# Editing a minibinder against a MEDS domain-containing protein

The target was a MEDS domain-containing protein from Priestia megaterium, or possibly one domain of it: DKQFYINNSMSFIKNGLESKQRILIIENMRALPLIKANIDKKFNHKQKESIRLINNFDFYLANGDFYTKTILTHFQEDLSMLKMKIQ

The starting design was a 75-residue minibinder: LPKGPGYRIIVKAPYTDAQTDILVSPDVPRKALRHLILSLIEEGLAKKAEVFDKDGELILKAELTKDGEIIYEEN

Predicted complex (target, then binder):
Amino acid sequence: DKQFYINNSMSFIKNGLESKQRILIIENMRALPLIKANIDKKFNHKQKESIRLINNFDFYLANGDFYTKTILTHFQEDLSMLKMKIQ
Amino acid sequence: LPKGPGYRIIVKAPYTDAQTDILVSPDVPRKALRHLILSLIEEGLAKKAEVFDKDGELILKAELTKDGEIIYEEN
């Protein structure tokens, strides 16, 4: 059920934000627009700074082997951001 | 962990207490999840990463020890 999936995804995001966690959502091109539309409705600008949406096309469709570089790049950026704040 | 819409990956940062929650589509193969968490540890981007299935059961874990060894477990 699509509505059930969307509602559970919003609960996942809300729980993560309440725990002061960063949230990544890795989904296909059909699901991401629906998730983004609901995020835009339910969360303010500051909350959305902690939410990242990643298309799993490169992650999943690398011909049965996977390519995780896009996801790793997000974590590398996070580490670089931490180093800049410490300085 | 509570049941969810797909796989959850809990990633602990290498040098702080920061944590990232990743929701992954349930159609992503387990092999891809394994590669991701091992890569996070190997690249120095995490000190621990745990994968939970839709039912909240821990199925994969990768962790860096103080000695620099990678411990990997799967269920």

The site combined a target strand, running from Arg22 to Glu27, with hydrophobic side chains on either side. The binder's second strand paired with it through backbone hydrogen bonds, while the binder's helix lay against target Phe59, Phe66, Thr68, Ile71, Leu72 and Phe75. On the other flank, the binder's N-terminal region met a target helix bearing Tyr5, Asn8 and Phe12.

All structures here were computer models, and effects on binding were predicted from them rather than measured. Each mutant carried one edit to the parent sequence, meaning the best design so far, and replaced it only by scoring above it.

## The paired strand and the helix beside it

The first mutant changed binder threonine 20 to glutamine. In the second strand, Thr20 had rested against target Arg22 and Phe75. The mutant scored below the parent sequence. It could not be placed reliably on the target, so its contacts were unknown. Threonine's branched side chain favors strands, and a long, flexible replacement may have given up that support.

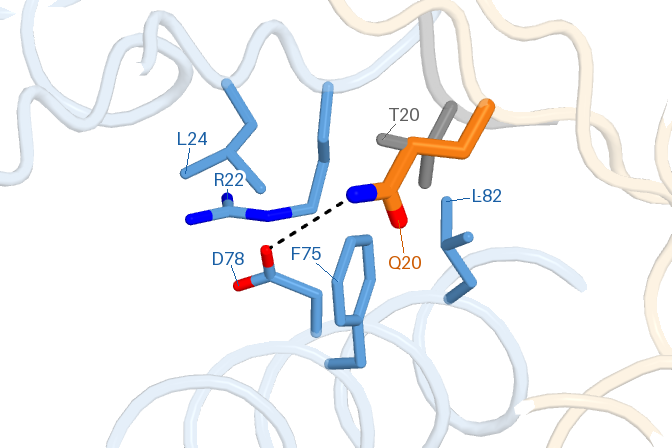
Binder threonine 20 (gray) to glutamine (orange), with target residues including Arg22, Leu24 and Phe75 in blue. Here and below, any dashes link polar atoms that lie close in one sampled model; only those that persist from model to model count as bonds in the text.

In the binder's helix, leucine 36 to alanine shortened a side chain that had touched target Phe59, Thr68 and Ile71. The modelled interaction got much weaker. No dependable bound arrangement emerged, but a methyl group probably left much of this hydrophobic patch unfilled.

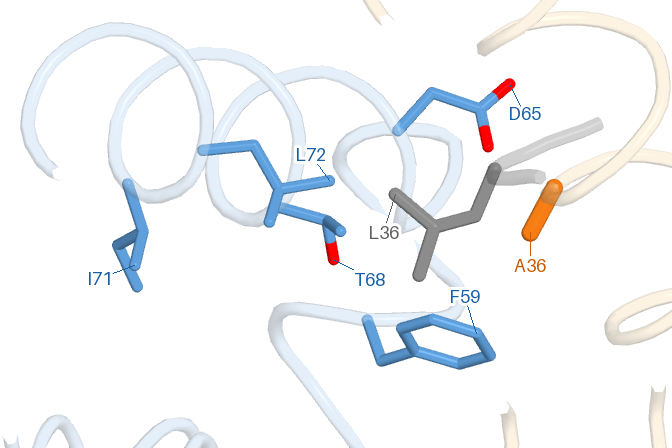
Binder leucine 36 to alanine, with target Phe59, Thr68, Ile71 and Leu72.

Leucine 36 to glutamine altered the same contact with target Phe59, Thr68 and Ile71. This edit was predicted to weaken binding, and the binder's placement was again uncertain. Glutamine is close to leucine in size but polar, so the two mutants suggested a need for both bulk and hydrophobicity.

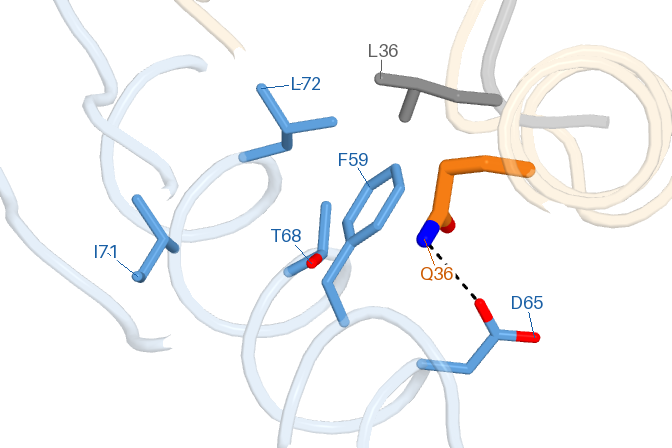
Binder leucine 36 to glutamine, with target Phe59, Thr68, Ile71 and Leu72.

Next door, histidine 35 to phenylalanine replaced a ring lying against target Phe66 and Thr68. The mutant scored about level with the parent sequence, so His35 stayed. The new ring touched only target Thr68, and its greater hydrophobicity apparently brought no net benefit.

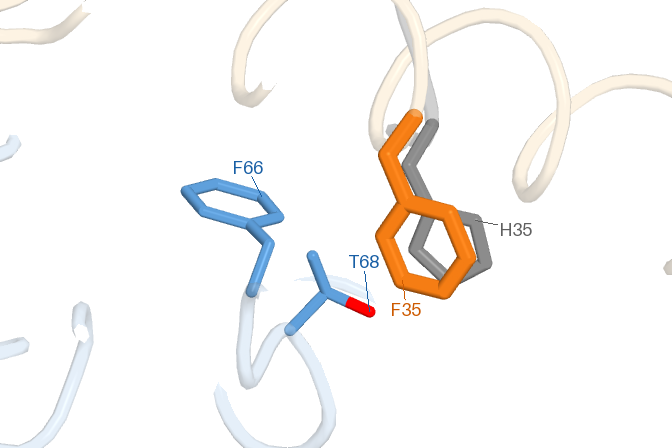
Binder histidine 35 to phenylalanine, beside target Phe66 and Thr68.

Back in the strand, threonine 20 to leucine put a larger, nonpolar side chain where Thr20 had met target Arg22 and Phe75. It was predicted to destabilize the complex, and modelling gave no trustworthy pose. Both leucine and glutamine lack threonine's compact shape and its branch next to the backbone, which may have mattered more than polarity.

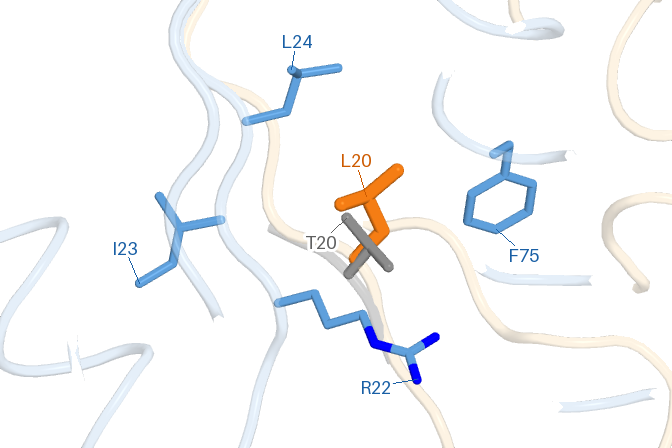
Binder threonine 20 to leucine, with target Arg22, Ile23, Leu24 and Phe75.

## The start of the paired strand

In the loop before the binder's second strand, threonine 16 to serine removed a methyl group from a residue touching target Leu82. Predicted binding was essentially unchanged, and the edit was not kept. Ser16 made no consistent contact with the target, suggesting that this peripheral contact had contributed little.

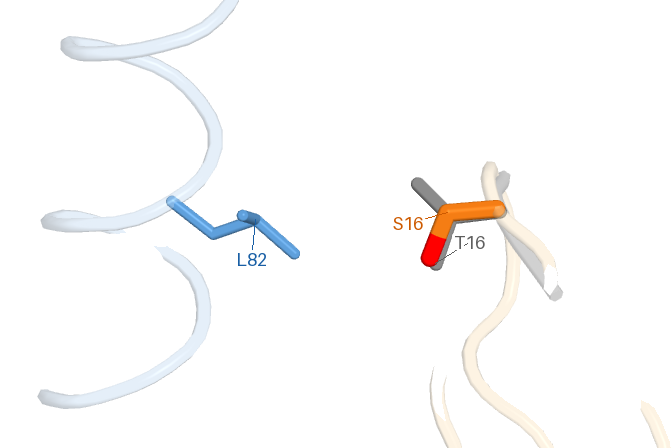
Binder threonine 16 to serine, near target Leu82.

Aspartate 21 to asparagine neutralized a strand residue that lay against target Phe12 and Gln21 and made backbone hydrogen bonds to target Arg22 and Leu24. The mutant scored above the parent sequence and took its place. Asn21 preserved those contacts and added a hydrogen bond to target Gln21, as did binder Gln19. An amide can donate hydrogen bonds where a carboxylate only accepts, and it was probably also easier to bury beside a phenylalanine.

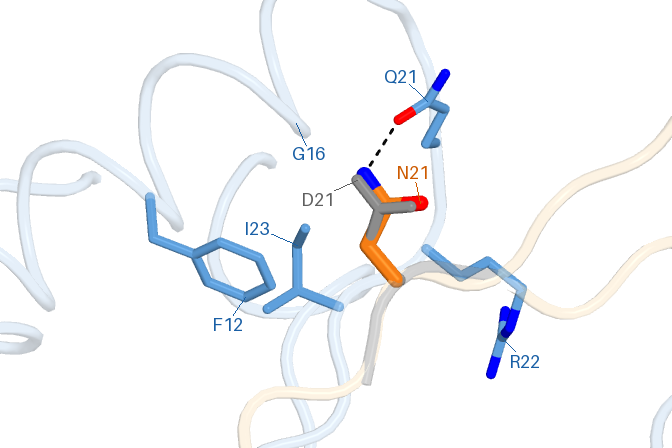
Binder aspartate 21 to asparagine, with target Phe12, Gly16, Gln21 and Arg22.

With Asn21 in place, glutamine 19 to threonine changed the other binder residue that touched and hydrogen-bonded to target Gln21. The modelled interaction got weaker. Thr19 kept the packing and a backbone bond to target Arg22 but lost the hydrogen bond to Gln21, probably because its shorter side chain could not reach.

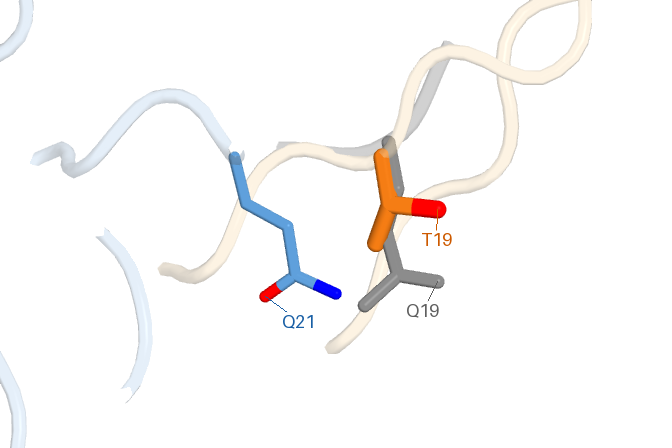
Binder glutamine 19 to threonine, beside target Gln21.

## The end of the strand and the ends of the helix

Serine 25 to methionine enlarged a binder loop residue that touched target Glu27 and shared a backbone hydrogen bond with target Ile26. The edit was predicted to weaken binding. Both contacts survived, although binder Asp27 lost a hydrogen bond to target Asn28. The long side chain may have fitted the loop poorly, but the contacts did not establish a cause.

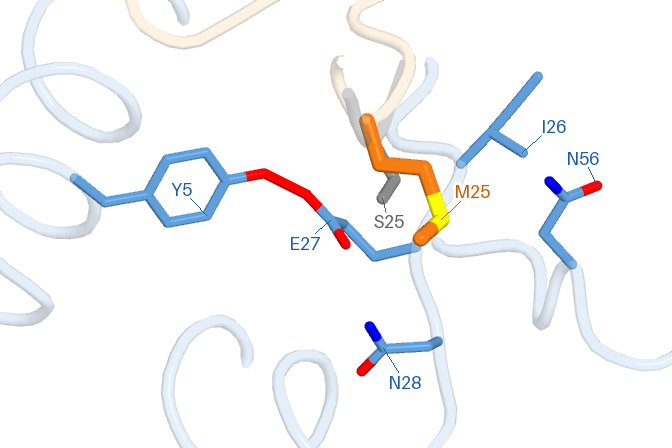
Binder serine 25 to methionine, with target Ile26, Glu27 and Asn28.

Early in the binder's helix, alanine 32 to isoleucine added bulk at a contact with target Phe59 and Phe66. This mutant scored below the parent sequence. Ile32 touched target Phe59 and Tyr67, and the distant hydrogen bond between binder Gln19 and target Gln21 disappeared. A larger residue in a snug space may have shifted the binder.

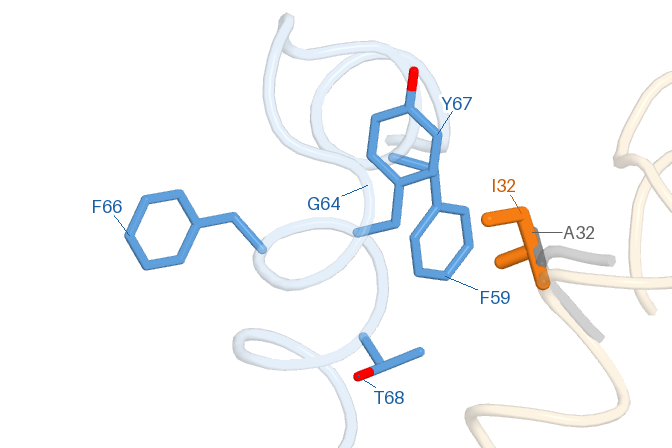
Binder alanine 32 to isoleucine, with target Phe59, Phe66 and Tyr67.

At the helix's other end, glutamate 43 to isoleucine replaced a residue that only grazed target Leu72. The edit was predicted to destabilize the complex greatly. Ile43 made fuller contact with Leu72, so the contacts did not explain the result. Losing an exposed charge or a helix-favoring residue may have outweighed the added packing.

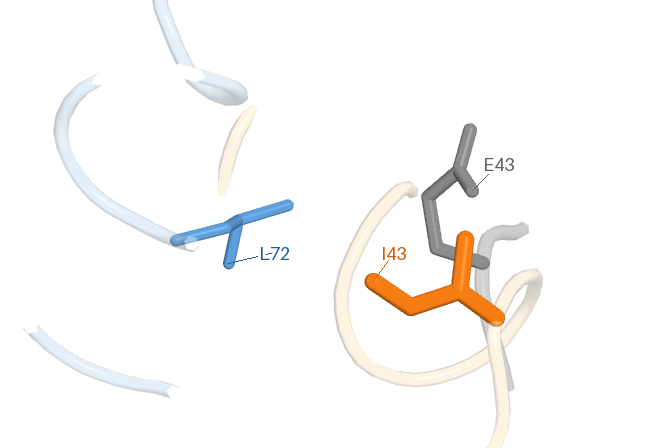
Binder glutamate 43 to isoleucine, near target Leu72.

## The N-terminal loop

Glycine 6 to glutamine added a side chain where the binder had only brushed target Tyr5. The modelled interaction got much stronger, and this mutant, still carrying Asn21, became the parent sequence. Gln6 lay against target Tyr5 and hydrogen-bonded to target Asn8 and Ser9, while binder Pro5 gained a contact with target Phe4. Glutamine probably suited this target helix because its methylene groups could cover an aromatic surface while its amide reached polar partners.

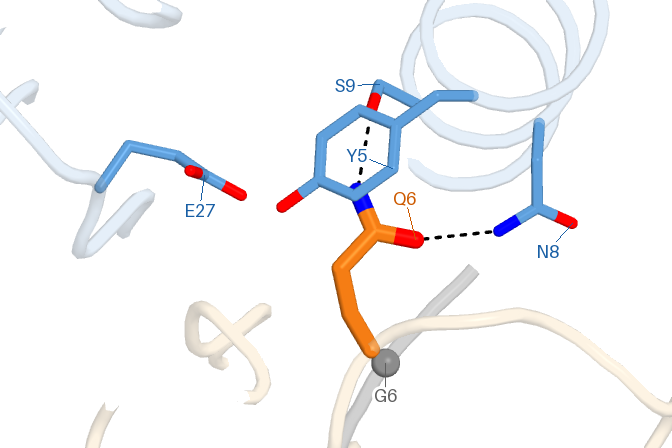
Binder glycine 6 to glutamine, with target Tyr5, Asn8, Ser9 and Glu27.

## The strand's center and the loops flanking the helix

Serine 25 to proline removed the backbone NH from the binder residue that bonded to target Ile26 and touched target Glu27. Predicted binding hardly moved, and Ser25 stayed. Pro25 touched both residues without the hydrogen bond. Binder Val24, Asp27 and Val28 also lost their respective contacts with target Ile26, Asn28 and Asn56. Proline's rigidity may have compensated, and losing the Asn28 bond was evidently not always costly.

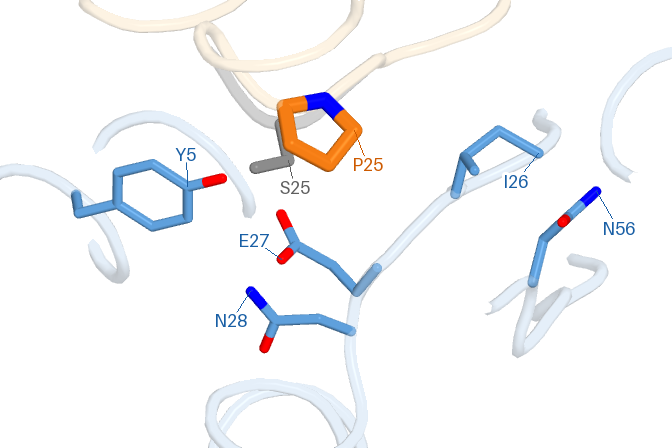
Binder serine 25 to proline, with target Ile26, Glu27, Asn28 and Asn56.

Isoleucine 22 to methionine changed a central strand residue nestled among target Leu24, Ile26 and Phe75. The mutant scored on a par with the parent sequence and was set aside. Met22 reached the same partners, although binder Tyr15 parted from target Leu79 and binder Thr20 from target Arg22. The pocket seemed to accept either hydrophobic shape.

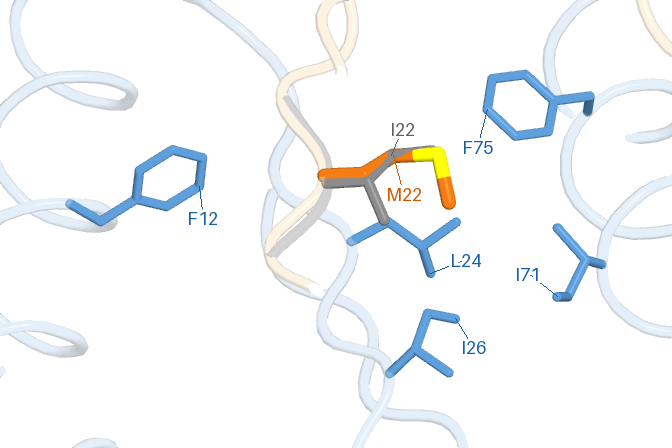
Binder isoleucine 22 to methionine, with target Leu24, Ile26 and Phe75.

In the loop after the strand, proline 26 to alanine removed a ring that touched target Tyr5. The modelled interaction stayed about as strong, and the parent sequence was retained. Ala26 had no lasting target contact, but binder Gln6 gained a hydrogen bond to target Glu27, possibly offsetting the loss.

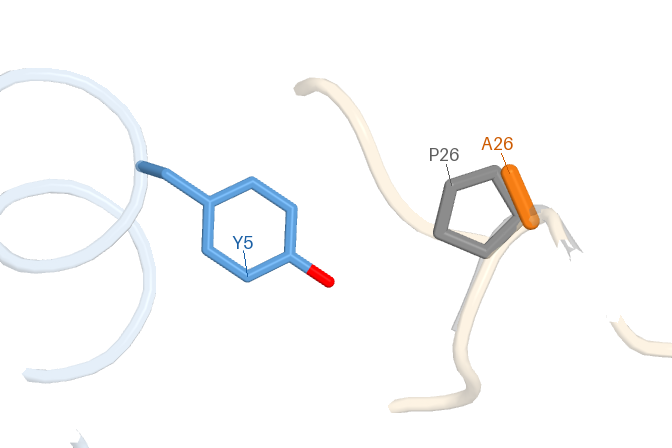
Binder proline 26 to alanine, near target Tyr5.

Valine 28 to tyrosine introduced a large ring where the same loop met target Asn56 and Phe59. It was predicted to destabilize the complex. Tyr28 touched target Ile26 and Phe66 instead. Binder Pro5 lost target Phe4, Tyr5 and Asn8, while binder Leu1 and Pro2 picked up contacts. The ring may have been too large for valine's niche, though its link to the rearranged N-terminus was unclear.

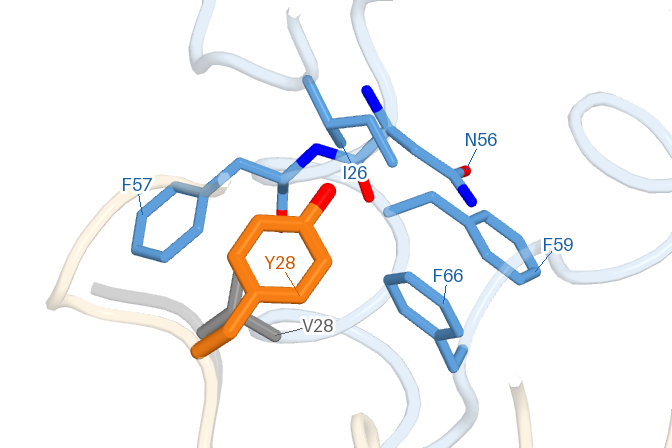
Binder valine 28 to tyrosine, with target Ile26, Asn56, Phe59 and Phe66.

Serine 25 to glycine removed the binder side chain next to target Glu27. The mutant scored below the parent sequence. Gly25 kept the backbone bond to target Ile26 but no longer touched Glu27. Binder Pro5 again lost its partners, while binder Leu1 met target Lys2, Ala31 and Leu34. Taken with methionine and proline, this suggested that position 25 suited a compact side chain without glycine's flexibility.

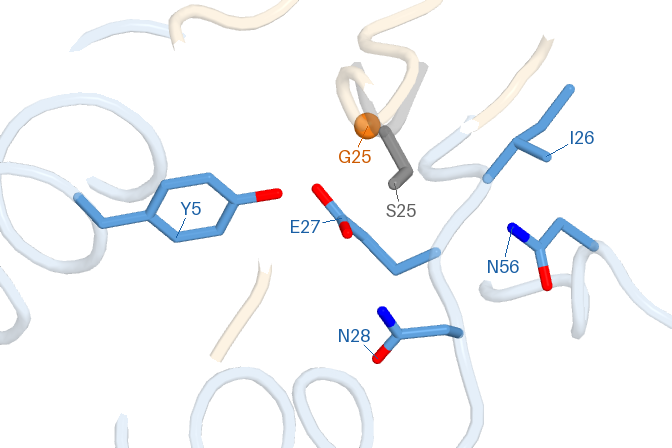
Binder serine 25 to glycine, with target Tyr5, Ile26 and Glu27.

Beyond the binder's helix, leucine 45 to alanine trimmed a loop residue spanning target Leu72, Phe75 and Gln76. Predicted stability was much the same, and the edit was not carried forward. Ala45 reached only Phe75, and binder Tyr15, Ala32 and Ser39 lost contacts too. Binder Glu43 settled against target Leu72, perhaps compensating in part.

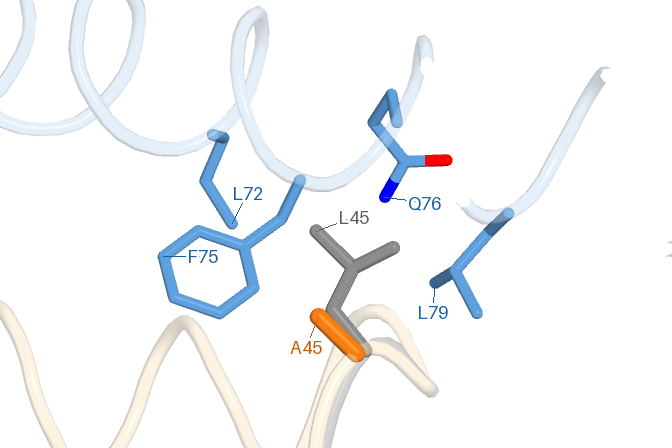
Binder leucine 45 to alanine, with target Leu72, Phe75, Gln76 and Leu79.

## The whole interface

The best design combined aspartate 21 to asparagine with glycine 6 to glutamine, and its confidently modelled complex scored far above that of the starting design.

Its sequence was: LPKGPQYRIIVKAPYTDAQTNILVSPDVPRKALRHLILSLIEEGLAKKAEVFDKDGELILKAELTKDGEIIYEEN

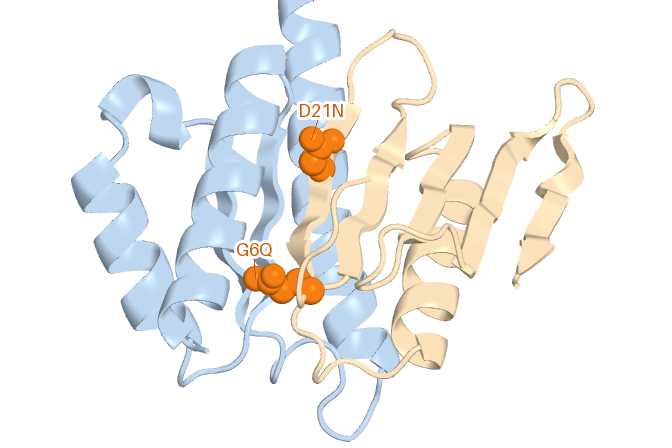
The final complex, with the target in pale blue, the binder in pale orange and the side chains of binder Gln6 and Asn21 as orange spheres.

The predictions favored a binder that paired its backbone with target Arg22, Leu24 and Ile26 and covered the neighboring hydrophobic surface, here with binder Ile22, Leu23, Leu36 and Leu40. Position 36 needed nonpolar bulk, whereas position 22 accepted isoleucine or methionine. Leu23 and Leu40 were never edited, so their importance was inferred from contacts alone.

Around that core, the predictions favored neutral amides within reach of polar partners: binder Gln6 for target Asn8 and Ser9, and binder Gln19 and Asn21 for target Gln21. They also favored compact binder residues at several points, namely threonine at 20, serine or proline at 25, valine at 28 and alanine at 32. Positions 16, 26, 35 and 45 each tolerated the one replacement tried.

The edits to avoid, by these predictions, were large side chains at those compact positions, glycine at 25, a shorter residue at 19, a small or polar one at 36, and isoleucine in place of Glu43, even though it touched the target more closely.